The surface this minibinder covers has two parts: a run of loops, rich in lysines with greasy residues among them, and one face of a nearby helix. It belongs to a nucleotidyl transferase domain-containing protein from bacteria. None of this was tested at the bench: the structures, and every gain or loss in binding, are a model's predictions.

Target sequence: MKGVIISAGIGSRLWKTTKQVPKTLLPYKNGTILSTIIEQLKQAGITELIIVVGFKKNYIVDYLQKNPPSLPVTFAENLEWEKGNALSVYKVKNYIMAEPFLLSMADHLVKVEALKQIVDSPERINLLLVDPFITENFDLDDATKVKTENDYIIAIGKELTDYNALDCGIFRLEPDFFSAVEKAVAKGKDSISNAITELIPLRRIKSITLNKANQWIDIDTPEAYQFAQKF
Starting binder, 87 residues: PLIFIFEFKDDEDEDEDEDEDELEERLEEIAEEIAEELLEELSKEYEDFDEDPDVFIMASLTGYGNILIIIVIDDPNNEYEVRYRRL

Predicted complex (target, then binder):
């Protein structure tokens, strides 16, 4: 299965005295967030990667040249990185060749066991990994909320008030997701959540529910980065 | 990498009128001063300390209104370690 990592636009409020680097290149344990994500995807059964770059693209390319990844990597470029992140995913359309692919955010750490739940699913539909352990989530306010019903996703959004799970930032997508992006863009919408919303009335998006808590973290704040050291 | 975590109370009076951009600028200034002092300390502690390491600075308010500053120094001579520091 091919994997896609989107290093969306500006990932971080990182401010540095000597350099400004993308958040995905933050040191983490004995590597970076990016190198950790790549290794976890490999262990989950991903065989090759497409990394979508935009903001500070040379930092990511140079990093992986100096630190060769354990998987074959192809770079796709999104020059519109200031726009919504569905446009980043759309850049891989010509690389995917009508096959399902795993989509990972460049700032989400997800344990291998959790990745395998969605990678190994026998379902032949768009899938989102969801966390039902809402009260145990470190960073609930920043999480994208999801409402599921009989394993179908019926609502998704950061400001959603009626929800029963959280979006883990891991999708297994079918080629019809690209048509969903096109429909969202035609309405002036360009986020992944907006594209997923186009699949909802078609019943073309289901959930894969985590079977235990504490399986993922979105590193979008200093508090989250601090917590990730114990992850 | 060496990861330094500083958390302390926000002592600024009248911060209630501070907007988000003003807060960000204030936190950056505080974090810069801490990072400069920290790099000076490290240069004295380690003879072979890199003169220009990769430095990552993160700053925010916690949910309790404390200032949280994380400084990550990616020096090839130092292995992974997390240090909790007080000012």
């Amino acid at each position: 299965m091919k994997g896609v990592i989107i290093s969306a636009g500006i990932g971080s409020r990182l401010w540095k005295t000597t350099k400004q680097v993308p958040k995905t290149l933050l040191p983490y344990k004995n590597g970076t967030i990016l190198s950790t994500i790549i290794e976890q995807l490999k262990q989950a059964g991903i065989t090759e990667l497409i990394i979508v770059v935009g903001f500070k693209k040379n930092y990511i390319v140079d990093y992986l040249q100096k630190n060769p990844p354990s998987l074959p990597v192809t770079f796709a470029e999104n020059l519109e990185w200031e726009k919504g992140n569905a446009l980043s995913v759309y850049k891989v359309k010509n690389y995917i060749m009508a096959e399902p692919f795993l989509l990972s955010m460049a700032d989400h750490l997800v344990k291998v066991e959790a990745l395998k739940q969605i990678v190994d699913s026998p379902e032949r539909i768009n899938l989102l990994l969801v966390d039902p352990f809402i009260t145990e989530n470190f960073d609930l306010d920043d999480a994208t909320k999801v409402k599921t019903e009989n394993d179908y996703i019926i609502a998704i959004g950061k400001e959603l008030t009626d929800y029963n799970a959280l979006d883990c930032g891991i999708f297994r997508l079918e080629p019809d997701f690209f048509s969903a992006v096109e429909k969202a863009v035609a309405k002036g919408k360009d986020s992944i959540s907006n594209a997923i919303t186009e699949l909802i009335p078609l019943r073309r998006i289901k959930s894969i529910t985590l079977n235990k808590a504490n399986q993922w973290i979105d590193i979008d704040t200093p508090e989250a980065y601090q917590f990730a050291q114990k992850f | 990498p060496l990861i330094f975590i500083f958390e302390f109370k926000d002592d600024e009076d009248e911060d209630e009128d501070e907007d988000e951009d003003e807060l960000e600028e204030r936190l950056e200034e505080i974090a810069e001063e801490i990072a400069e002092e920290l790099l000076e300390e490290l240069s004295k502690e380690y003879e072979d300390f890199d003169e220009d390491p990769d430095v990552f600075i993160m700053a925010s308010l916690t949910g309790y209104g404390n200032i949280l500053i994380i400084i990550v120094i990616d020096d090839p001579n130092n292995e992974y370690e997390v240090r909790y520091r007080r000012l």

On the target, the loop part ran from L14 to K19 and on through V21, L25, L26, P27, K29 and N30. The helical part offered P222, E223, Y225, Q226, Q229 and K230. The binder met both mainly with a sheet. On its second strand, F56 packed against the target's V21, L26 and P27, and M58 against P222 and Y225. On its third strand, L68, I70 and V72 lay along the target's helix, with V72 also reaching P27. Around this greasy center sat polar contacts: the binder's D54 paired with the target's K19, E24 with R13, and Y80 hydrogen-bonded to Q229.

## Design 1: E28K and V55K

The first design carried two substitutions, E28K on the binder's helix and V55K on its second strand. Together they were expected to hurt binding badly, so the starting design remained the current lead. E28 had no steady partner, and V55 only grazed the target's K16, T17 and T18. With both lysines in place, the model found no clear way for the binder to sit. A likely reason is charge: this part of the target already carries K16 and K19, which would repel more positive side chains.

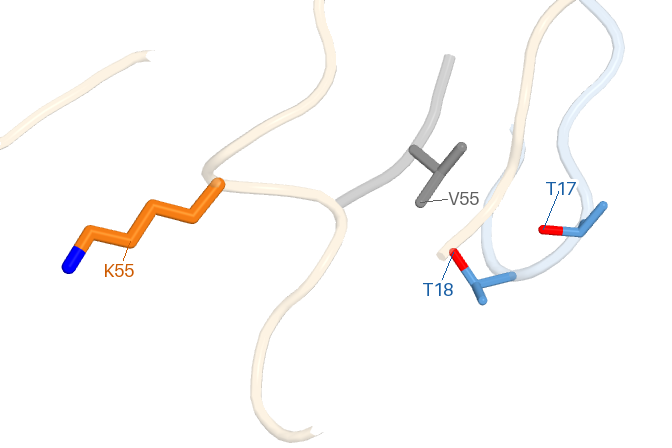
V55K, with the new side chain in orange, the old one in gray and the target's T17 and T18 in blue, laid onto the earlier design's pose. Only one of the repeated predictions is pictured each time, with dashes for its possible hydrogen bonds; only those that persist from model to model count as bonds in the text.

## Design 2: I70V

Next came a small trim on the third strand, I70V. It came out behind in the prediction, and the current lead stayed. I70 had packed against the target's P222, Y225 and Q226; V70 kept the first two and lost Q226. Nearby, the binder's V82 also lost its contact with Q229. The shorter side chain probably left the helix less well covered.

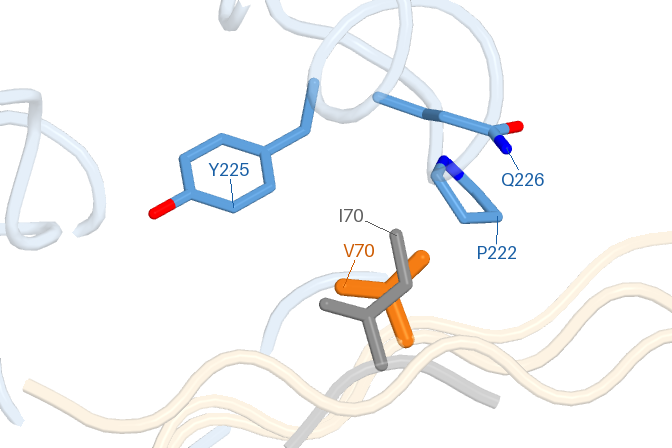
I70V beside P222, Y225 and Q226 of the target.

## Design 3: M58F

This design put an aromatic ring on the second strand, M58F. Predicted affinity was far lower, and the substitution was dropped. M58 had rested on the target's P222 and Y225, but with F58 no dependable bound arrangement emerged, so there were no new contacts to compare. The rigid ring may simply have fitted poorly where a flexible methionine had been.

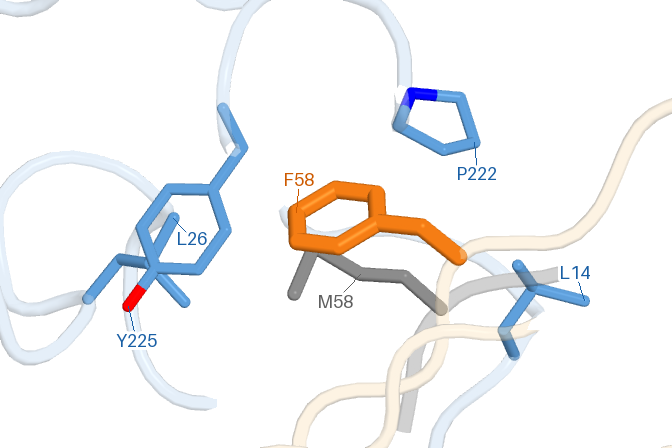
M58F, drawn with L14, L26, P222 and Y225 of the target.

## Design 4: D11P and V72A

Two substitutions came together here: D11P in a binder loop and V72A on the third strand. The pair was expected to help, and both were carried forward in a new current lead. The contacts don't say why. Residue 11 touched nothing steady on the target before or after, while A72 kept V72's packing on P27 but gave up Y225. With no design separating the two, neither can be credited.

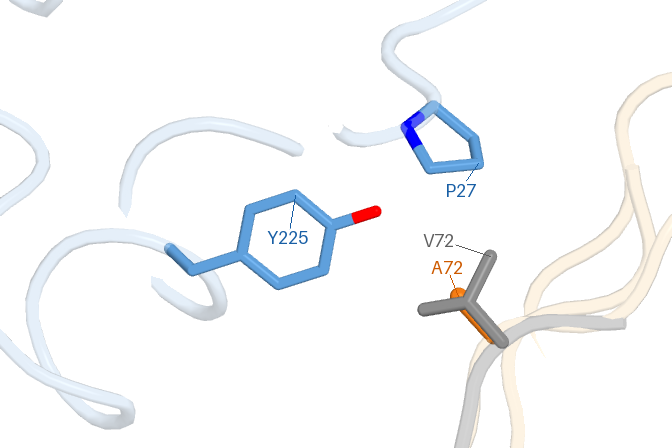
V72A next to P27 and Y225 of the target.

## Design 5: I5S and M58L

In this design the first strand received I5S and the second M58L. The pair came out behind in the prediction, and the current lead held. L58 touched the same target residues as M58 had: W15, L26, P222 and Y225. At position 5, packing on the target's Q226 gave way to a hydrogen bond with that same residue. Losing greasy surface at position 5 may have cost more than the hydrogen bond returned, but the two effects can't be pulled apart.

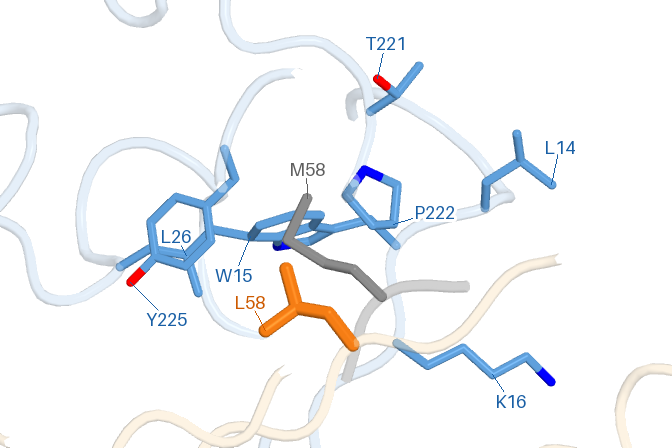
M58L among L14, W15, K16, L26, T221, P222 and Y225 of the target.

## Design 6: F56M and Y80R

Both substitutions in this design, F56M and Y80R, replaced aromatic side chains. Predicted affinity dropped sharply, and neither was kept. F56 had been packed among the target's T17, V21, L25, L26 and P27, while Y80 lay on K29 and hydrogen-bonded to Q229. The model gave no reliable placement for the replacements. An arginine close to the target's K29 would set like charges against each other, which may be part of the trouble, though F56M could have contributed as well.

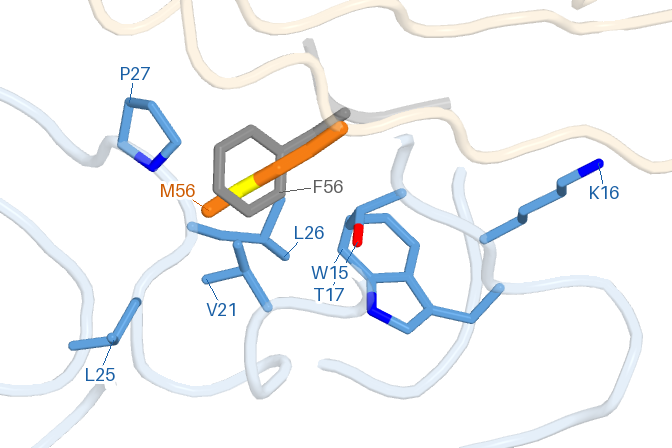
F56M, shown with W15, K16, T17, V21, L25, L26 and P27 of the target.

## Design 7: F56L

Here position 56 was changed alone, F56L. The substitution was expected to hurt, though less severely than the previous pair, and the current lead stayed in place. L56 still packed on the target's V21, L26 and P27, but T17 and L25 were lost. So was a salt bridge between the binder's E32 and the target's K16. Leucine is smaller than phenylalanine, and it probably filled this greasy patch less completely.

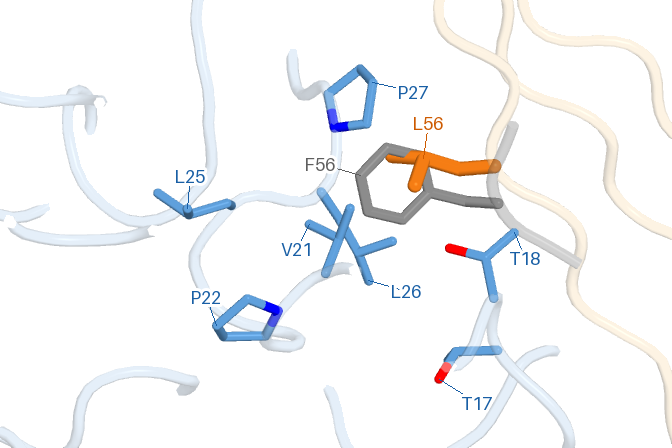
F56L against T17, T18, V21, P22, L25, L26 and P27 of the target.

## Design 8: L68A

On the third strand, L68A cut a leucine down to a single methyl group. Predicted affinity was much lower, and leucine was retained. L68 had packed on the target's P222 and E223; A68 reached only P222. The surroundings moved too. The binder's M58 gave up L26 and Y225 for T221, and S60 lost P222, while Y80 picked up Y28 and Y84 picked up Q226. Those new contacts evidently didn't make up, in the prediction, for the bulk that had gone.

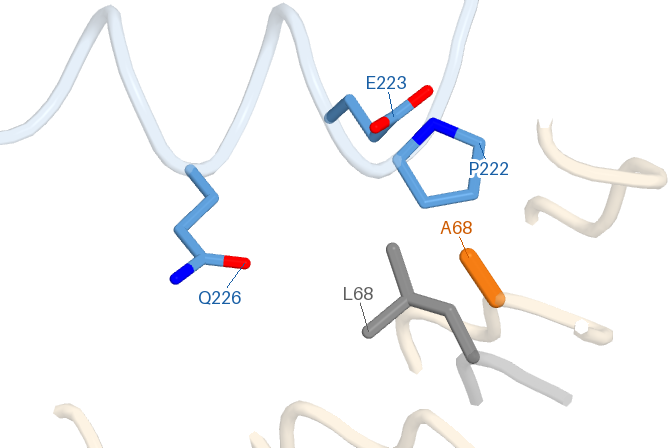
L68A near P222, E223 and Q226 of the target.

## Design 9: P1E and L68K

This design paired P1E, at the very start of the binder, with L68K. It fell far behind in the prediction, and the current lead was unchanged. P1 had packed on the target's P27, and L68 on P222 and E223. No trustworthy bound arrangement came back for either new residue. One plausible reason is that a charged lysine is a poor stand-in for a greasy leucine against P222, even with the acidic E223 close by. P1E may have done harm too.

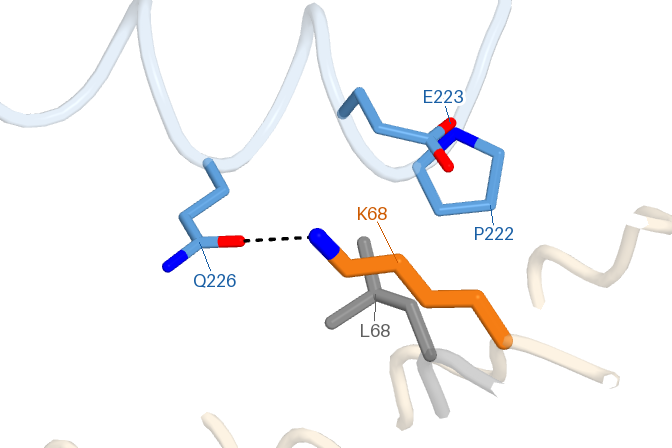
L68K with P222, E223 and Q226 of the target.

## Design 10: E28V and A72Y

The helix was changed again with E28V, alongside A72Y on the third strand. Together they were expected to hurt a great deal, and both were set aside. In the current lead, E28 had formed a salt bridge with the target's K16, and A72 had packed on P27. The model could not place the new side chains with any certainty. Valine has no charge to offer K16, which may explain some of the loss, but the large tyrosine is just as open to suspicion.

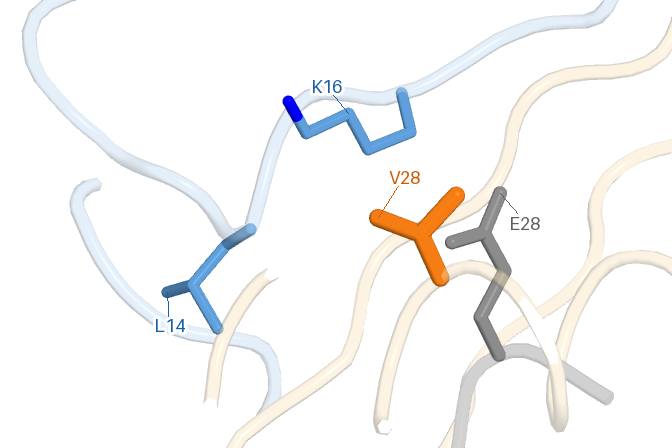
E28V beside L14 and K16 of the target.

## Design 11: I57M

A single substitution on the second strand followed, I57M. Predicted affinity was higher, and M57 joined D11P and V72A in the new current lead. The binder's backbone at this position had hydrogen-bonded to the backbone of the target's K16, and it still did. What M57 added was packing against K16 itself. The longer, flexible side chain probably found greasy surface along the lysine that isoleucine had not reached.

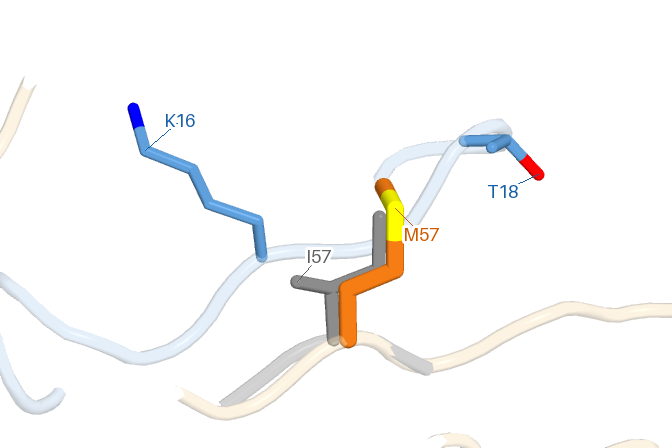
I57M close to K16 and T18 of the target.

## Design 12: P1I and F56R

Two positions were revisited in this design, with P1I and F56R. The result was a large predicted loss, and the current lead stood. P1 had packed on the target's P27, K29 and N30, and F56 on T17, V21, L25, L26 and P27. Neither replacement could be placed with confidence. Arginine's charge probably sat badly among those greasy target residues, although the share due to P1I is unknown.

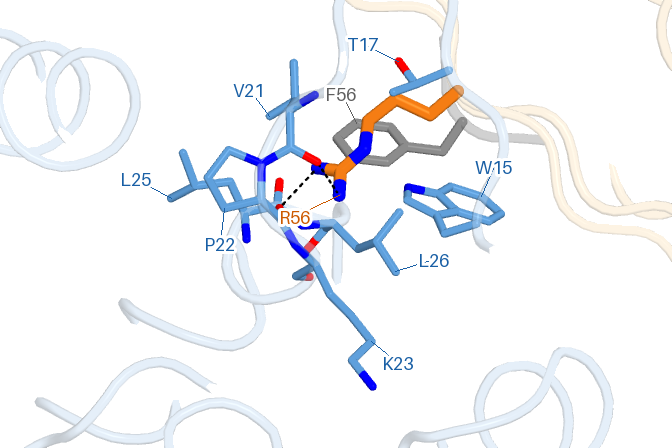
F56R facing W15, T17, V21, P22, K23, L25 and L26 of the target.

## Design 13: V82T

On the fourth strand, V82T swapped a greasy side chain for a polar one of similar size. It was expected to hurt badly and was not kept. V82 had packed on the target's Q229, whereas T82 held no steady contact. The second strand changed as well: backbone hydrogen bonds from V55 to T18 and from M57 to K16 were lost, M57 pairing with W15 instead. M58 also let go of W15, while D52 gained a hydrogen bond to T18. The more polar threonine may have suited the packing position less.

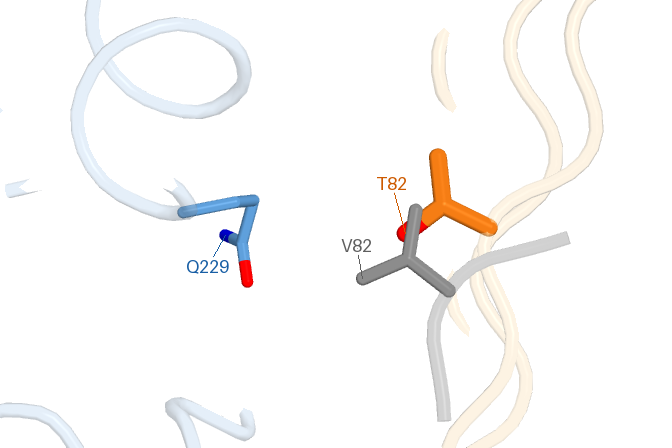
V82T by Q229 of the target.

## Design 14: D74A

D74A removed an acidic side chain near the end of the third strand. Predicted affinity fell a long way, and aspartate stayed. D74 had packed on the target's P27, which A74 scarcely reached. The binder's Y80 lost its contacts with K29 and N30 and its hydrogen bond to Q229. New packing appeared from I3 to P27, D54 to V21 and Y84 to Q229, without rescuing the prediction. The smaller alanine probably left P27 poorly covered.

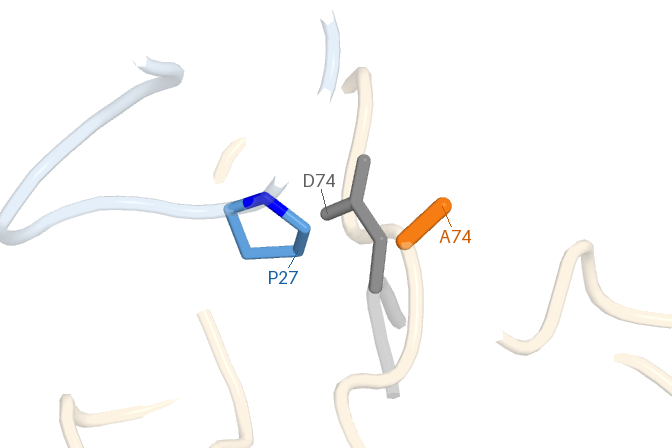
D74A against P27 of the target.

## Design 15: M58Q

Position 58 came up once more, this time with M58Q. The substitution landed far behind in the prediction, so methionine remained. M58 had packed on the target's W15, L26, P222 and Y225, and for Q58 the model offered no dependable position. Glutamine is close to methionine in length but much more polar, which probably suits such greasy neighbors poorly.

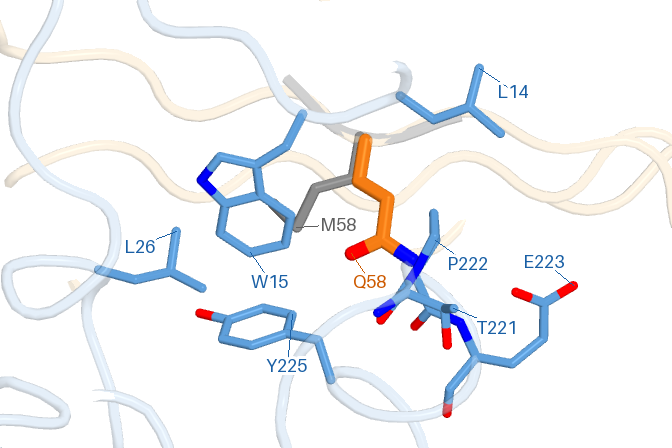
M58Q, laid onto the earlier design's pose, with L14, W15, L26, T221, P222, E223 and Y225 of the target.

## Design 16: G63K

This design changed a binder loop, G63K. It came out ahead in the prediction, and K63 was carried forward into the new current lead. Neither the glycine nor the lysine had a steady contact with the target, so the interface gives no explanation for the gain.

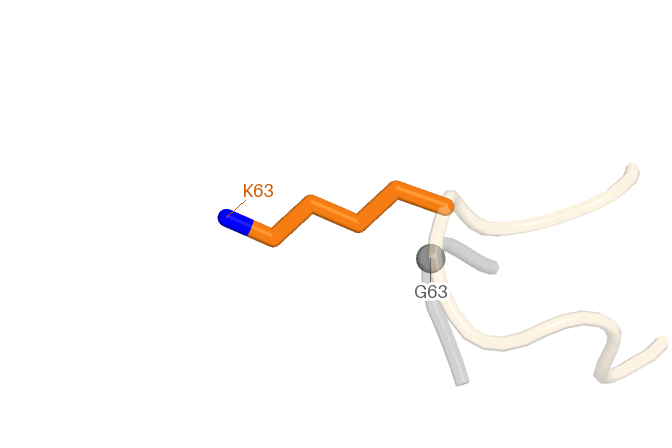
G63K, in a binder loop with no target residue close enough to be drawn.

## Design 17: L68V

L68V made a much gentler cut at position 68 than alanine had. Even so, a large loss was predicted, and the current lead stayed. V68 kept the target's P222 but lost E223. Elsewhere, the D54 salt bridge with K19, the M57 backbone hydrogen bond with K16 and I70's packing on Q226 disappeared, while M57 gained W15 and M58 gained T221. Valine's shorter reach is the likeliest starting point.

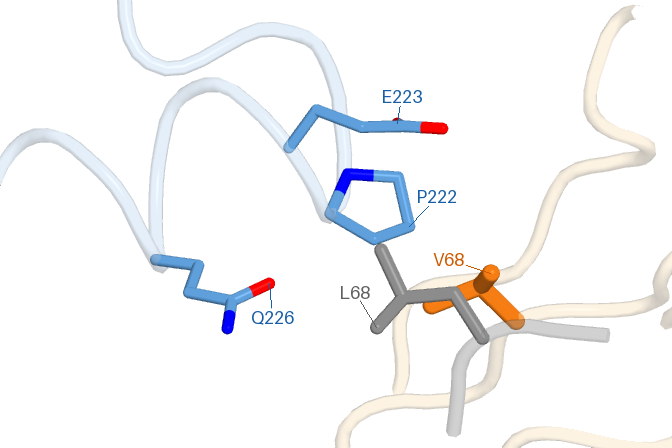
L68V alongside P222, E223 and Q226 of the target.

## Design 18: L68F

The last design went the other way in size, with L68F. It, too, was expected to bind far more weakly, and leucine kept its place. F68 held the target's P222 and E223 and even added Q226. Yet the binder's D52 and D54 both lost their salt bridges with K19, and F56 lost L25. E28 gained contact with W15, and D54 packed on K16. The larger ring may have fitted locally while disturbing the rest of the interface.

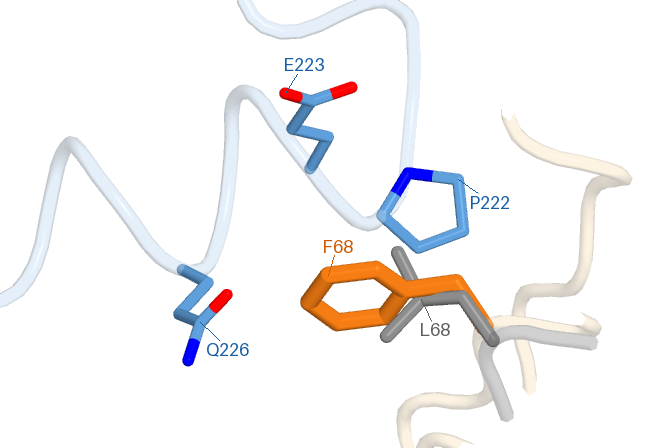
L68F over P222, E223 and Q226 of the target.

## Where the series ended

The best design overall was the one that carried D11P, V72A, I57M and G63K. Its predicted affinity was far higher than that of the starting design.

Final binder: PLIFIFEFKDPEDEDEDEDEDELEERLEEIAEEIAEELLEELSKEYEDFDEDPDVFMMASLTKYGNILIIIAIDDPNNEYEVRYRRL

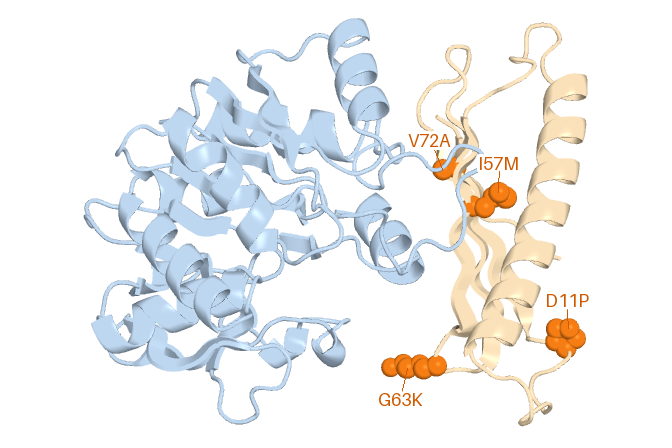
The whole final complex, with the target in pale blue, the binder in pale orange and the side chains that differ from the start as orange spheres.

## What this target wants from a binder

The predictions favor a greasy center on the binder's sheet. Position 56 needs a large aromatic side chain against the target's V21, L25, L26 and P27; leucine alone was predicted to be weaker there. Position 58 favors methionine, with phenylalanine and glutamine both costly; leucine is less certain, having been tried only alongside I5S. Position 68 is the most exacting, since alanine, valine and phenylalanine each brought a large predicted loss. Leucine's size appears to suit P222 and E223. Isoleucine at 70 and valine at 82 complete the cover over the helix.

Around that center, the predictions favor acidic side chains facing the target's lysines: E28 and E32 toward K16, D52 and D54 toward K19. Only E28 was changed directly, and always with a partner, so its own worth remains unsettled. D74 is better supported, but for its packing on P27. Y80 appears useful near K29, N30 and Q229, though it too was tested only in a pair. At 57, a methionine that lies along K16 was favored.

What to avoid is added positive charge facing the lysine-rich loops, polar or charged replacements in the greasy center, and changes of size at position 68. The gains that came with D11P, V72A and G63K are worth keeping, but their contacts offer no rule to carry elsewhere.